Engineer: An arginine in a loop of the target, a bacterial HicA family addiction module toxin, sits where both chains of our antibody Fv meet it.

The target sequence is: MTRLPRVTGKDVLRALKRLDFQVDHIEGSHHYLRRRGGGRLVTVPVHAGETLTPKTLKTILDQAELSVDELREIFRAKKGRTRAEQEQ

The starting design is: VH: QVQLVESGGGVVRPGRSLRLSCAASGFTVGNSHMNWVRQAPGKGLEWVAYIEAGIPKIYYRDSVKGRFTISRDDSKNTLYLQMNSLRTEDTAVYYCARYLSFDDDPLDDEDDIDVWGLGTTVTVSS VL: DIVMTQSPLSLSVTPGEPASISCRSSQSVMLRSGDSLLDWYLQKPGHSPQLLIYLATNRASGVPDRFSGSGSGTEYTLKISRVEAEDVGVYYCMQTYEWPFTFGQGTKLEIK

Co-folded model of the target and the binder:
């Protein structure tokens, strides 16, 4: 069984915004995001402090066209200076 | 100081290839959404290609699909545009650009300006 | 493709006077939230483009407050309240709502 990260809806919103997703609209607790330039809407339920269920996270990844490993890479990424500049 | 510097332009005959480079400093190309935009002599701006930060989704204008390839090399902090099967209508100044990010993630703070290079000229003529 | 149509294509303005540039999209570029994926750029003579306005109404960092953007749906306007000599160049609107991203044809602003 592939192990999914334990993340909240807010964590996922942050990750998706790093991939040029923008909130299209919000209905209740559900945030609907789209990539700049269009594509499938991604629905992210946001409840304070609550970790997403595995089923919900898998649905989000499918809608966003992301693998689990790709999502982990987004959480790990640091923006700013170049890799070479950071290593000096 | 954020900066983009393009190179690799030149004069070539139709059907030939060129590779444009865009060297970045002051920010990490791999963490930014990067674009190529061109401007034919005396004409307006025309978007060419886009590469998403991180795990790249890549998009092209239809007229260059299958001929042009956008890519990046994180070790050199450099964006590329490989241009194959060049046509006279590809003649333009080519800019690389980082558009303003919608990303308001605290991990990405301070990247709220657009950055464009000075451009490199590609002339395709018989 | 979303076609962006600017008018006028050229204008000549006395320094200190206002200028207004219009941009129409062939379909809405507005999100359901009311935000529009519509940006304005200035290309000064001999320079690469620079962002002026993003999301239709927001001034980019360092852009003077004499620049303002407005509009919704398919119709957008860039206004300069008092034109200065440094404002000379070509103004472009651009949509990022739908691939491919597209620019308007440009509006050349000159000082008379």
């Amino acid at each position: 069984m592939t192990r999914l990260p334990r993340v909240t809806g807010k964590d996922v919103l942050r990750a998706l915004k790093r991939l040029d997703f923008q909130v299209d609209h919000i209905e209740g607790s559900h945030h609907y995001l789209r990539r700049r330039g269009g594509g499938r809407l991604v629905t992210v339920p946001v409840h304070a402090g609550e970790t997403l269920t595995p089923k919900t996270l898998k649905t989000i990844l499918d809608q966003a066209e992301l693998s689990v490993d790709e999502l982990r890479e987004i959480f790990r990424a640091k923006k700013g200076r170049t890799r070479a500049e950071q290593e000096q | 100081q954020v900066q983009l510097v393009e190179s690799g332009g030149g004069v070539v005959r139709p059907g030939r290839s060129l590779r444009l480079s865009c060297a970045a400093s002051g920010f990490t190309v791999g963490n930014s959404h990067m674009n190529w935009v061109r401007q034919a002599p005396g004409k307006g701006l025309e978007w060419v290609a886009y590469i998403e930060a991180g795990i790249p989704k890549i998009y092209y204008r239809d007229s260059v699909k299958g001929r042009f390839t956008i890519s990046r090399d994180d070790s050199k902090n450099t964006l590329y545009l490989q241009m194959n099967s060049l046509r006279t209508e590809d003649t333009a100044v080519y800019y690389c650009a980082r558009y303003l990010s919608f990303d308001d993630d605290p991990l990405d703070d301070e990247d709220d300006i657009d950055v464009w290079g000075l451009g490199t000229t590609v002339t395709v003529s018989s | 493709d979303i076609v962006m149509t600017q008018s006028p294509l050229s204008l000549s303005v006395t320094p200190g006077e206002p200028a207004s540039i219009s941009c129409r999209s062939s379909q809405s570029v507005m999100l359901r939230s009311g935000d529009s994926l519509l940006d304005w750029y200035l290309q000064k003579p001999g320079h690469s483009p620079q962002l002026l306005i993003y999301l239709a109404t927001n001034r980019a960092s360092g852009v003077p407050d004499r620049f303002s953007g407005s509009g919704s749906g398919t119709e957008y306007t860039l206004k300069i309240s008092r034109v200065e000599a440094e404002d000379v160049g070509v103004y472009y609107c651009m949509q990022t709502y739908e691939w491919p991203f597209t620019f308007g044809q440009g509006t050349k602003l000159e000082i008379k």

Analyst: That is target Arg36. Every structure and binding effect here is computed, not measured. Numbering runs sequentially along each chain, and binder residues are marked heavy or light.

Engineer: The first step pairs heavy Asn31 to Glu with heavy Lys57 to Asp. Is that harmful or helpful to the complex?

Analyst: Very harmful, by prediction. Heavy Asn31 hydrogen-bonds to the backbone of target Lys78, and heavy Lys57 forms a salt bridge with target Glu65. The variant has no reliable structure, but an acid facing Glu65 would plausibly be repelled. The start remains the current lead.

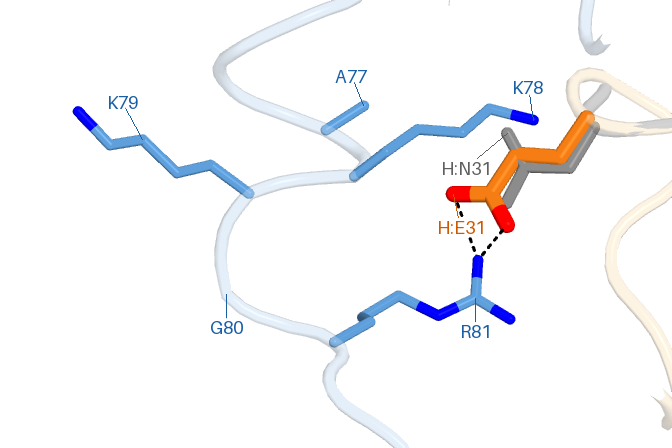
Heavy Asn31 to Glu near target Lys78 and Lys79, with old side chains gray, new ones orange and target residues blue. In every panel, a dashed line is a polar contact in that particular model; only those that persist from model to model count as bonds in the text.

Engineer: Is heavy Phe102 to Tyr with heavy Asp108 to Gln worse at binding than the current lead?

Analyst: No, they are predicted to be comparable, so the lead stays. The tyrosine still lies against target Arg36 and also reaches Gln22, while the glutamine lets go of target Lys79. Gain and loss may cancel.

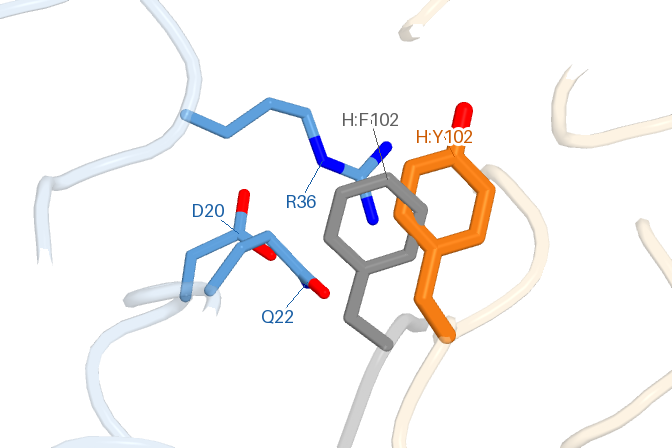
Heavy Phe102 to Tyr beside target Asp20, Gln22 and Arg36.

Engineer: What would you expect from heavy Ala53 to Gly with heavy Leu107 to Glu?

Analyst: Stronger predicted binding, making this the current lead. Heavy 53 only grazes target Arg18 and Leu19 either way, and heavy 107 loses a faint contact with target Lys79, which explains little. Among several shifts elsewhere, heavy Tyr99 gains a hydrogen bond to target Arg36 and heavy Ile55 meets target Leu19, so the benefit may be indirect.

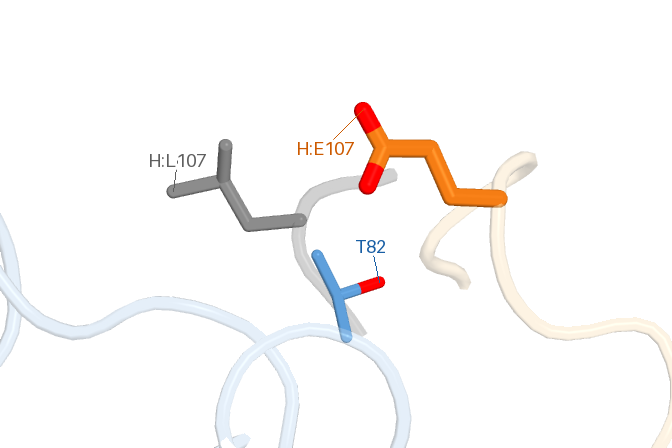
Heavy Leu107 to Glu near target Thr82, with the old binder laid onto the new pose.

Engineer: Is it true that heavy Tyr99 to Glu with heavy Asp105 to Trp binds more poorly than the current lead?

Analyst: Yes, as modelled, so neither is kept. The glutamate swaps a hydrogen bond and packing for a salt bridge with target Arg36, but sits near the like charge of target Asp20. The tryptophan covers target Arg14, Arg18 and Phe75, giving up a salt bridge to Arg14. Either electrostatic cost could be responsible.

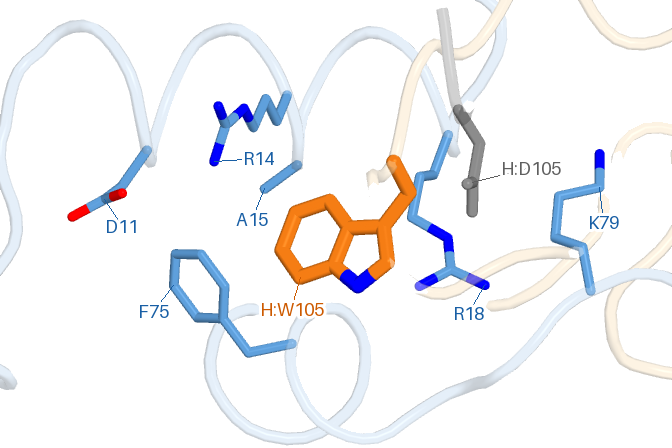
Heavy Asp105 to Trp among target Arg14, Arg18 and Phe75.

Engineer: Is heavy Tyr99 to Trp with heavy Ile113 to Glu likely to strengthen binding?

Analyst: Yes, that is the prediction, and both join the current lead. Neither new residue holds a target contact, and the tyrosine's bond to target Arg36 goes. However, heavy His33 regains a hydrogen bond to the backbone of target Asp20, and heavy Glu52 no longer crowds that acid. The loops may simply settle better.

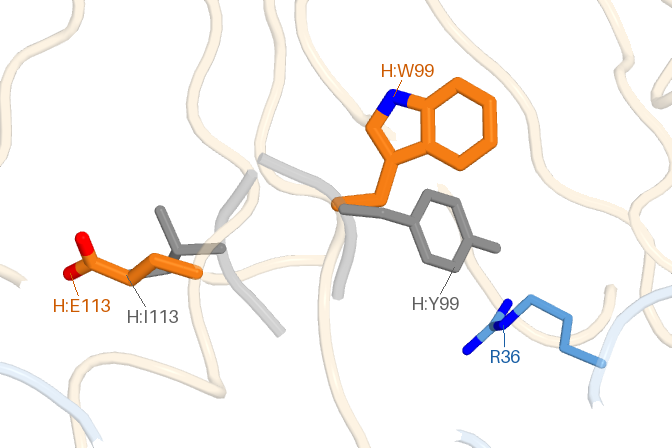
Heavy Tyr99 to Trp and heavy Ile113 to Glu, shown with target Arg36.

Engineer: Does heavy Thr28 to Leu with heavy Lys57 to Asp show enhanced affinity?

Analyst: No, computed affinity is greatly diminished, and the lead stands. No dependable pose emerges. Leucine lacks the hydroxyl that heavy Thr28 can offer the backbone of target Arg81 and Thr82, and aspartate cannot bridge to target Glu65. Heavy Lys57 to Asp is a suspect again, though it is never tested alone.

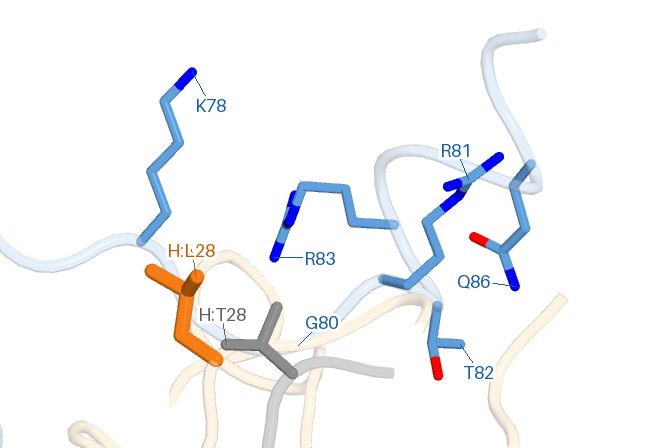
Heavy Thr28 to Leu near target Arg81 and Thr82.

Engineer: Does light Thr96 to Trp with light Phe101 to Ser help or harm the complex?

Analyst: It is predicted to do great harm, so both are dropped. The original residues both press against target Arg36, and the threonine also hydrogen-bonds to it and to the Gly37 backbone. Tryptophan touches target Gln22 and Arg36 without those bonds, serine loses contact, and the binder shifts. The fit around the arginine is probably spoiled.

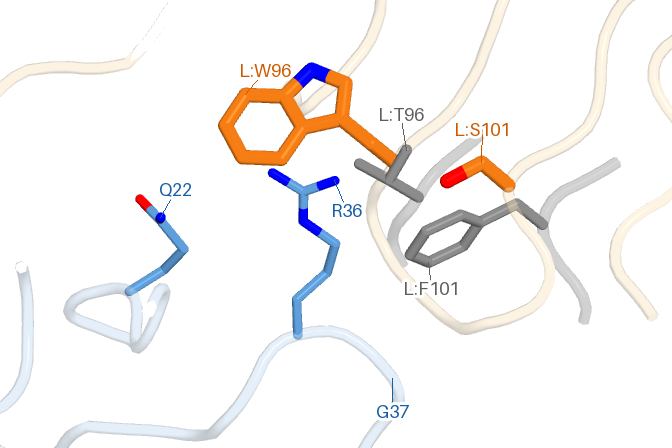
Light Thr96 to Trp and light Phe101 to Ser around target Gln22, Arg36 and Gly37.

Engineer: Is heavy Asp108 to Asn with light Leu31 to Asn a worse binder than the current lead?

Analyst: Yes, worse in the predictions, and it is set aside. Heavy 108 leaves target Lys79 to hydrogen-bond with Arg14 and Arg18, while light 31 keeps target Asp24 but loses Arg34. Light Thr96 also loses its hydrogen bond to target Arg36. The new bonds apparently fail to compensate.

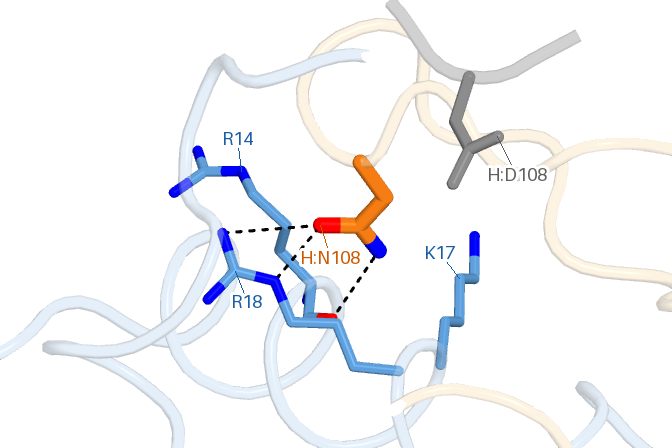
Heavy Asp108 to Asn near target Arg14, Lys17 and Arg18, with the old binder laid onto the new pose.

Engineer: What should light Leu31 to His with light Thr96 to Gly do to binding, if anything?

Analyst: It is expected to weaken it sharply, leaving the lead unchanged. Light Leu31 rests on target Asp24 and Arg34, and glycine at light 96 removes a side chain that holds target Arg36. That loss may matter, but the variant's pose is too uncertain to tell.

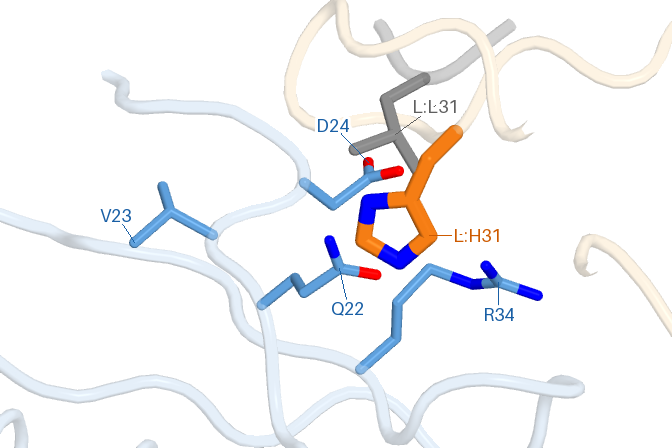
Light Leu31 to His near target Asp24 and Arg34, with the variant laid onto the earlier design's pose.

Engineer: Would a colleague be right to rank heavy Phe27 to Met with light Tyr97 to Arg below the current lead?

Analyst: Yes, predicted binding is weaker, so the lead holds. Light Tyr97 lies against target Arg34 and makes backbone hydrogen bonds with it and Gly38. Arginine loses these and brings a positive charge near Arg34, probably repelling it. The methionine trades packing on target Gly80 for a brush with Thr82.

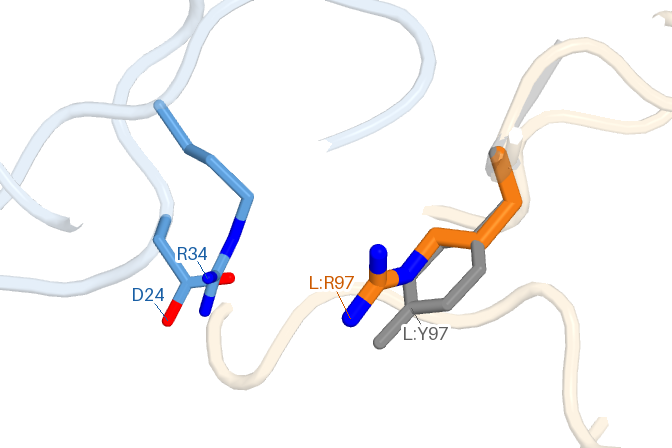
Light Tyr97 to Arg beside target Asp24 and Arg34.

Engineer: Is the step of heavy Asp108 to Tyr with heavy Asp111 to Glu likely to tighten binding?

Analyst: No, it is modelled as neutral and is not carried forward. The tyrosine spreads from target Lys79 onto Lys78, Gly80 and Thr82, while heavy 111 has no lasting contact either way. Extra contact with this loop seems to buy little.

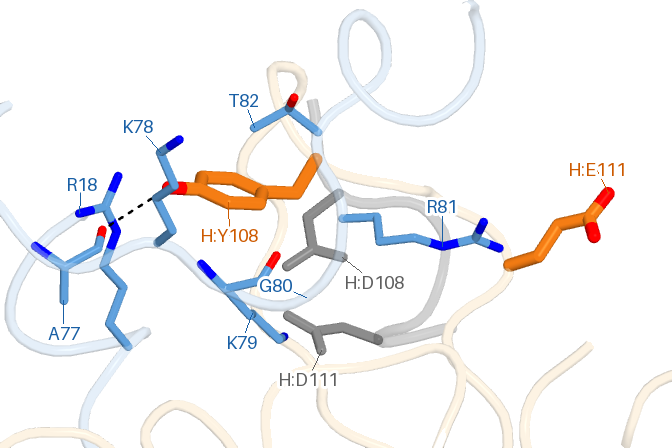
Heavy Asp108 to Tyr and heavy Asp111 to Glu, shown with target Lys78, Lys79, Gly80 and Thr82.

Engineer: Does light Arg32 to Gln with light Tyr97 to Asp enhance affinity over the current lead?

Analyst: No, predicted affinity falls, and neither stays. The glutamine still touches target His25, but hydrogen-bonds to Asp24 through its backbone instead. The aspartate keeps the backbone bonds and replaces packing on target Arg34 with a salt bridge. Both charges at light 97 appear in weaker variants, suggesting that the ring matters.

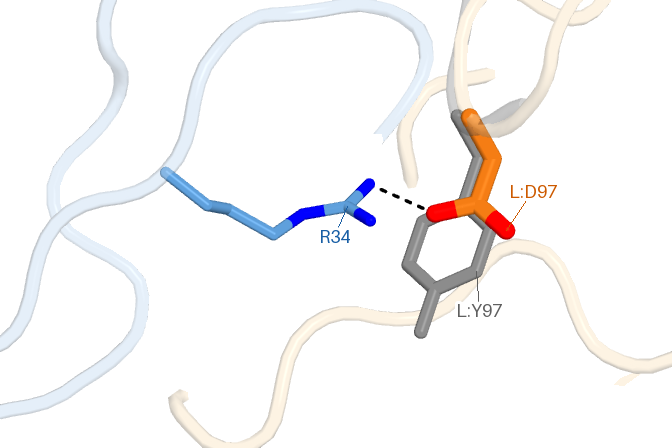
Light Tyr97 to Asp beside target Arg34.

Engineer: Is heavy Phe27 to Ile with heavy Ser101 to Gly harmful or helpful?

Analyst: Neither; the computed effect is roughly neutral, so the lead remains. Heavy 27 loses target Gly80, and heavy 101 only skims the target before and after. Heavy Phe102 gains contact with target Asp20 and Phe21, perhaps offsetting light-chain losses at target Gln22 and Arg34.

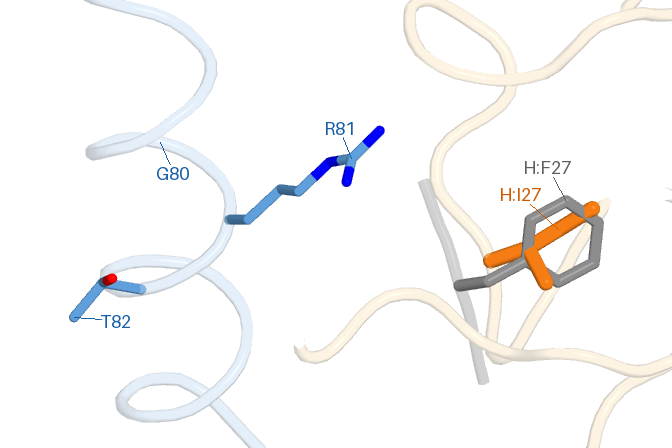
Heavy Phe27 to Ile near target Gly80, Arg81 and Thr82.

Engineer: Does heavy Gly54 to Leu with light Arg32 to Leu bind worse than the current lead?

Analyst: No, it is predicted to bind better and becomes the current lead. Heavy Leu54 nestles against target Arg18 and Leu19, where glycine makes no stable contact. Light Leu32 stays on target Asp24 and His25 without the arginine's hydrogen bond. Burying more nonpolar surface may explain the gain, though neither mutation can be credited alone.

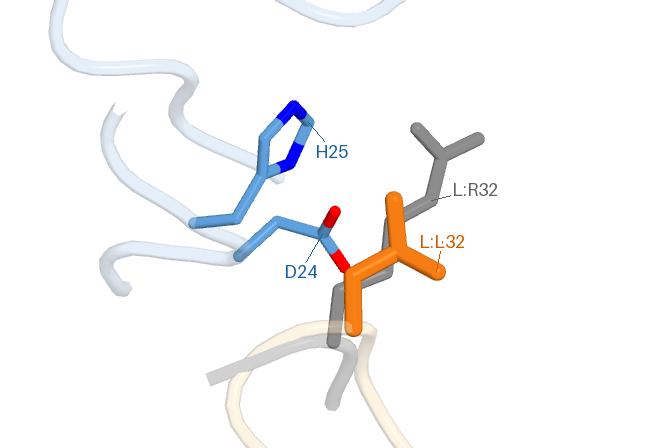
Light Arg32 to Leu beside target Asp24 and His25.

Engineer: What do you expect light Leu31 to Tyr with light Phe101 to Asp to do?

Analyst: Weaken binding greatly, the predictions say, so both are left out. The tyrosine adds target Arg34 to contacts with Gln22 and Asp24, but the aspartate loses the ring's hold on target Arg36 and Gly37. Heavy Phe102 also leaves that arginine. An opposite charge seems no substitute for enclosing it.

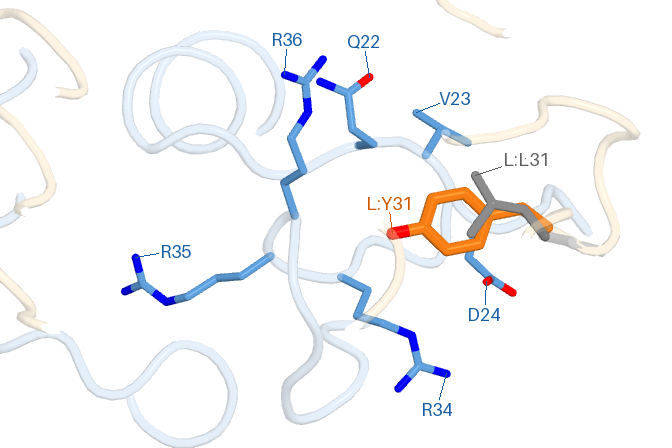
Light Leu31 to Tyr among target Gln22, Asp24 and Arg34.

Engineer: Is it fair to think heavy His33 to Arg with light Phe101 to His binds more poorly than the current lead?

Analyst: Yes, far more poorly as modelled, so it is not adopted. The new arginine bridges to target Asp20, but loses Leu19 and approaches the like charge of Arg36. Light His101 scarcely reaches target Arg36 and Gly37. Both mutations may disturb the same pocket.

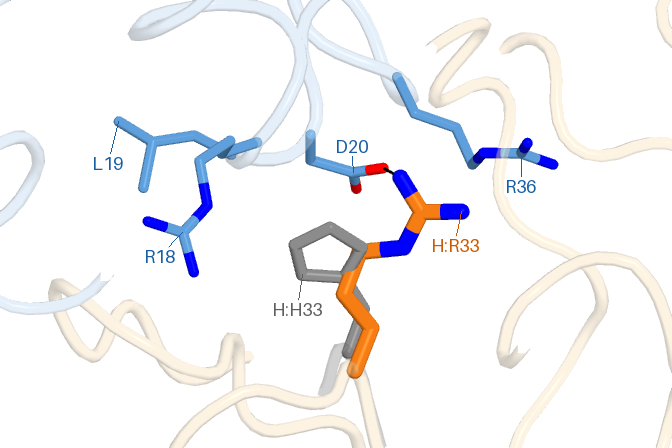
Heavy His33 to Arg among target Leu19, Asp20 and Arg36.

Engineer: Which design ranks best overall?

Analyst: The one combining heavy Ala53 to Gly, Gly54 to Leu, Tyr99 to Trp, Leu107 to Glu and Ile113 to Glu with light Arg32 to Leu. It is predicted to bind far better than the start, with a confidently modelled interface.

Its sequence is: VH: QVQLVESGGGVVRPGRSLRLSCAASGFTVGNSHMNWVRQAPGKGLEWVAYIEGLIPKIYYRDSVKGRFTISRDDSKNTLYLQMNSLRTEDTAVYYCARWLSFDDDPEDDEDDEDVWGLGTTVTVSS VL: DIVMTQSPLSLSVTPGEPASISCRSSQSVMLLSGDSLLDWYLQKPGHSPQLLIYLATNRASGVPDRFSGSGSGTEYTLKISRVEAEDVGVYYCMQTYEWPFTFGQGTKLEIK

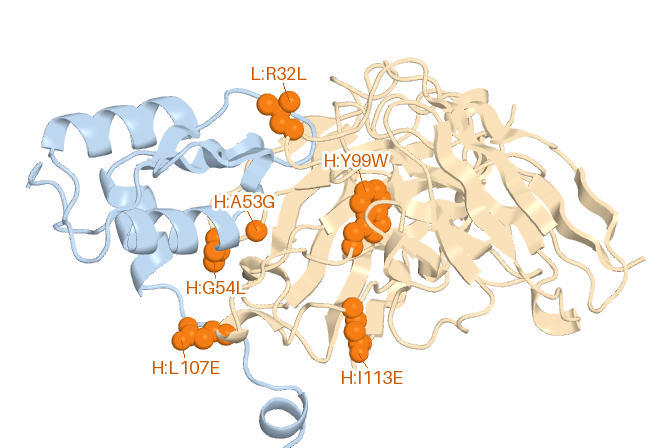
The whole final complex, with the target pale blue, the binder pale orange and side chains that differ from the start as orange spheres.

Engineer: So what does this target want from a binder?

Analyst: The predictions favor enclosing target Arg36 with a compact threonine at light 96, phenylalanine at light 101 and an aromatic ring at heavy 102. Alongside, light Thr96, Tyr97 and Trp99 make backbone hydrogen bonds to target Gly37 and Gly38, with the tyrosine resting on target Arg34. They also favor nonpolar side chains at heavy 54 and 55, joining heavy His33 around target Leu19, and leucines at light 31 and 32 over target Asp24.

Complementary charges complete the interface: heavy Lys57 faces target Glu65, heavy Glu52 faces target Arg35, and heavy Asp104 and Asp105 face target Lys17 and Arg14. Heavy 108 looks more tolerant. The predictions argue against an acid at heavy 57, arginine at heavy 33, a charge at light 97, a drastic size change at light 96 and polar replacements at light 101. Since the mutations come in pairs, each single-position preference remains an inference.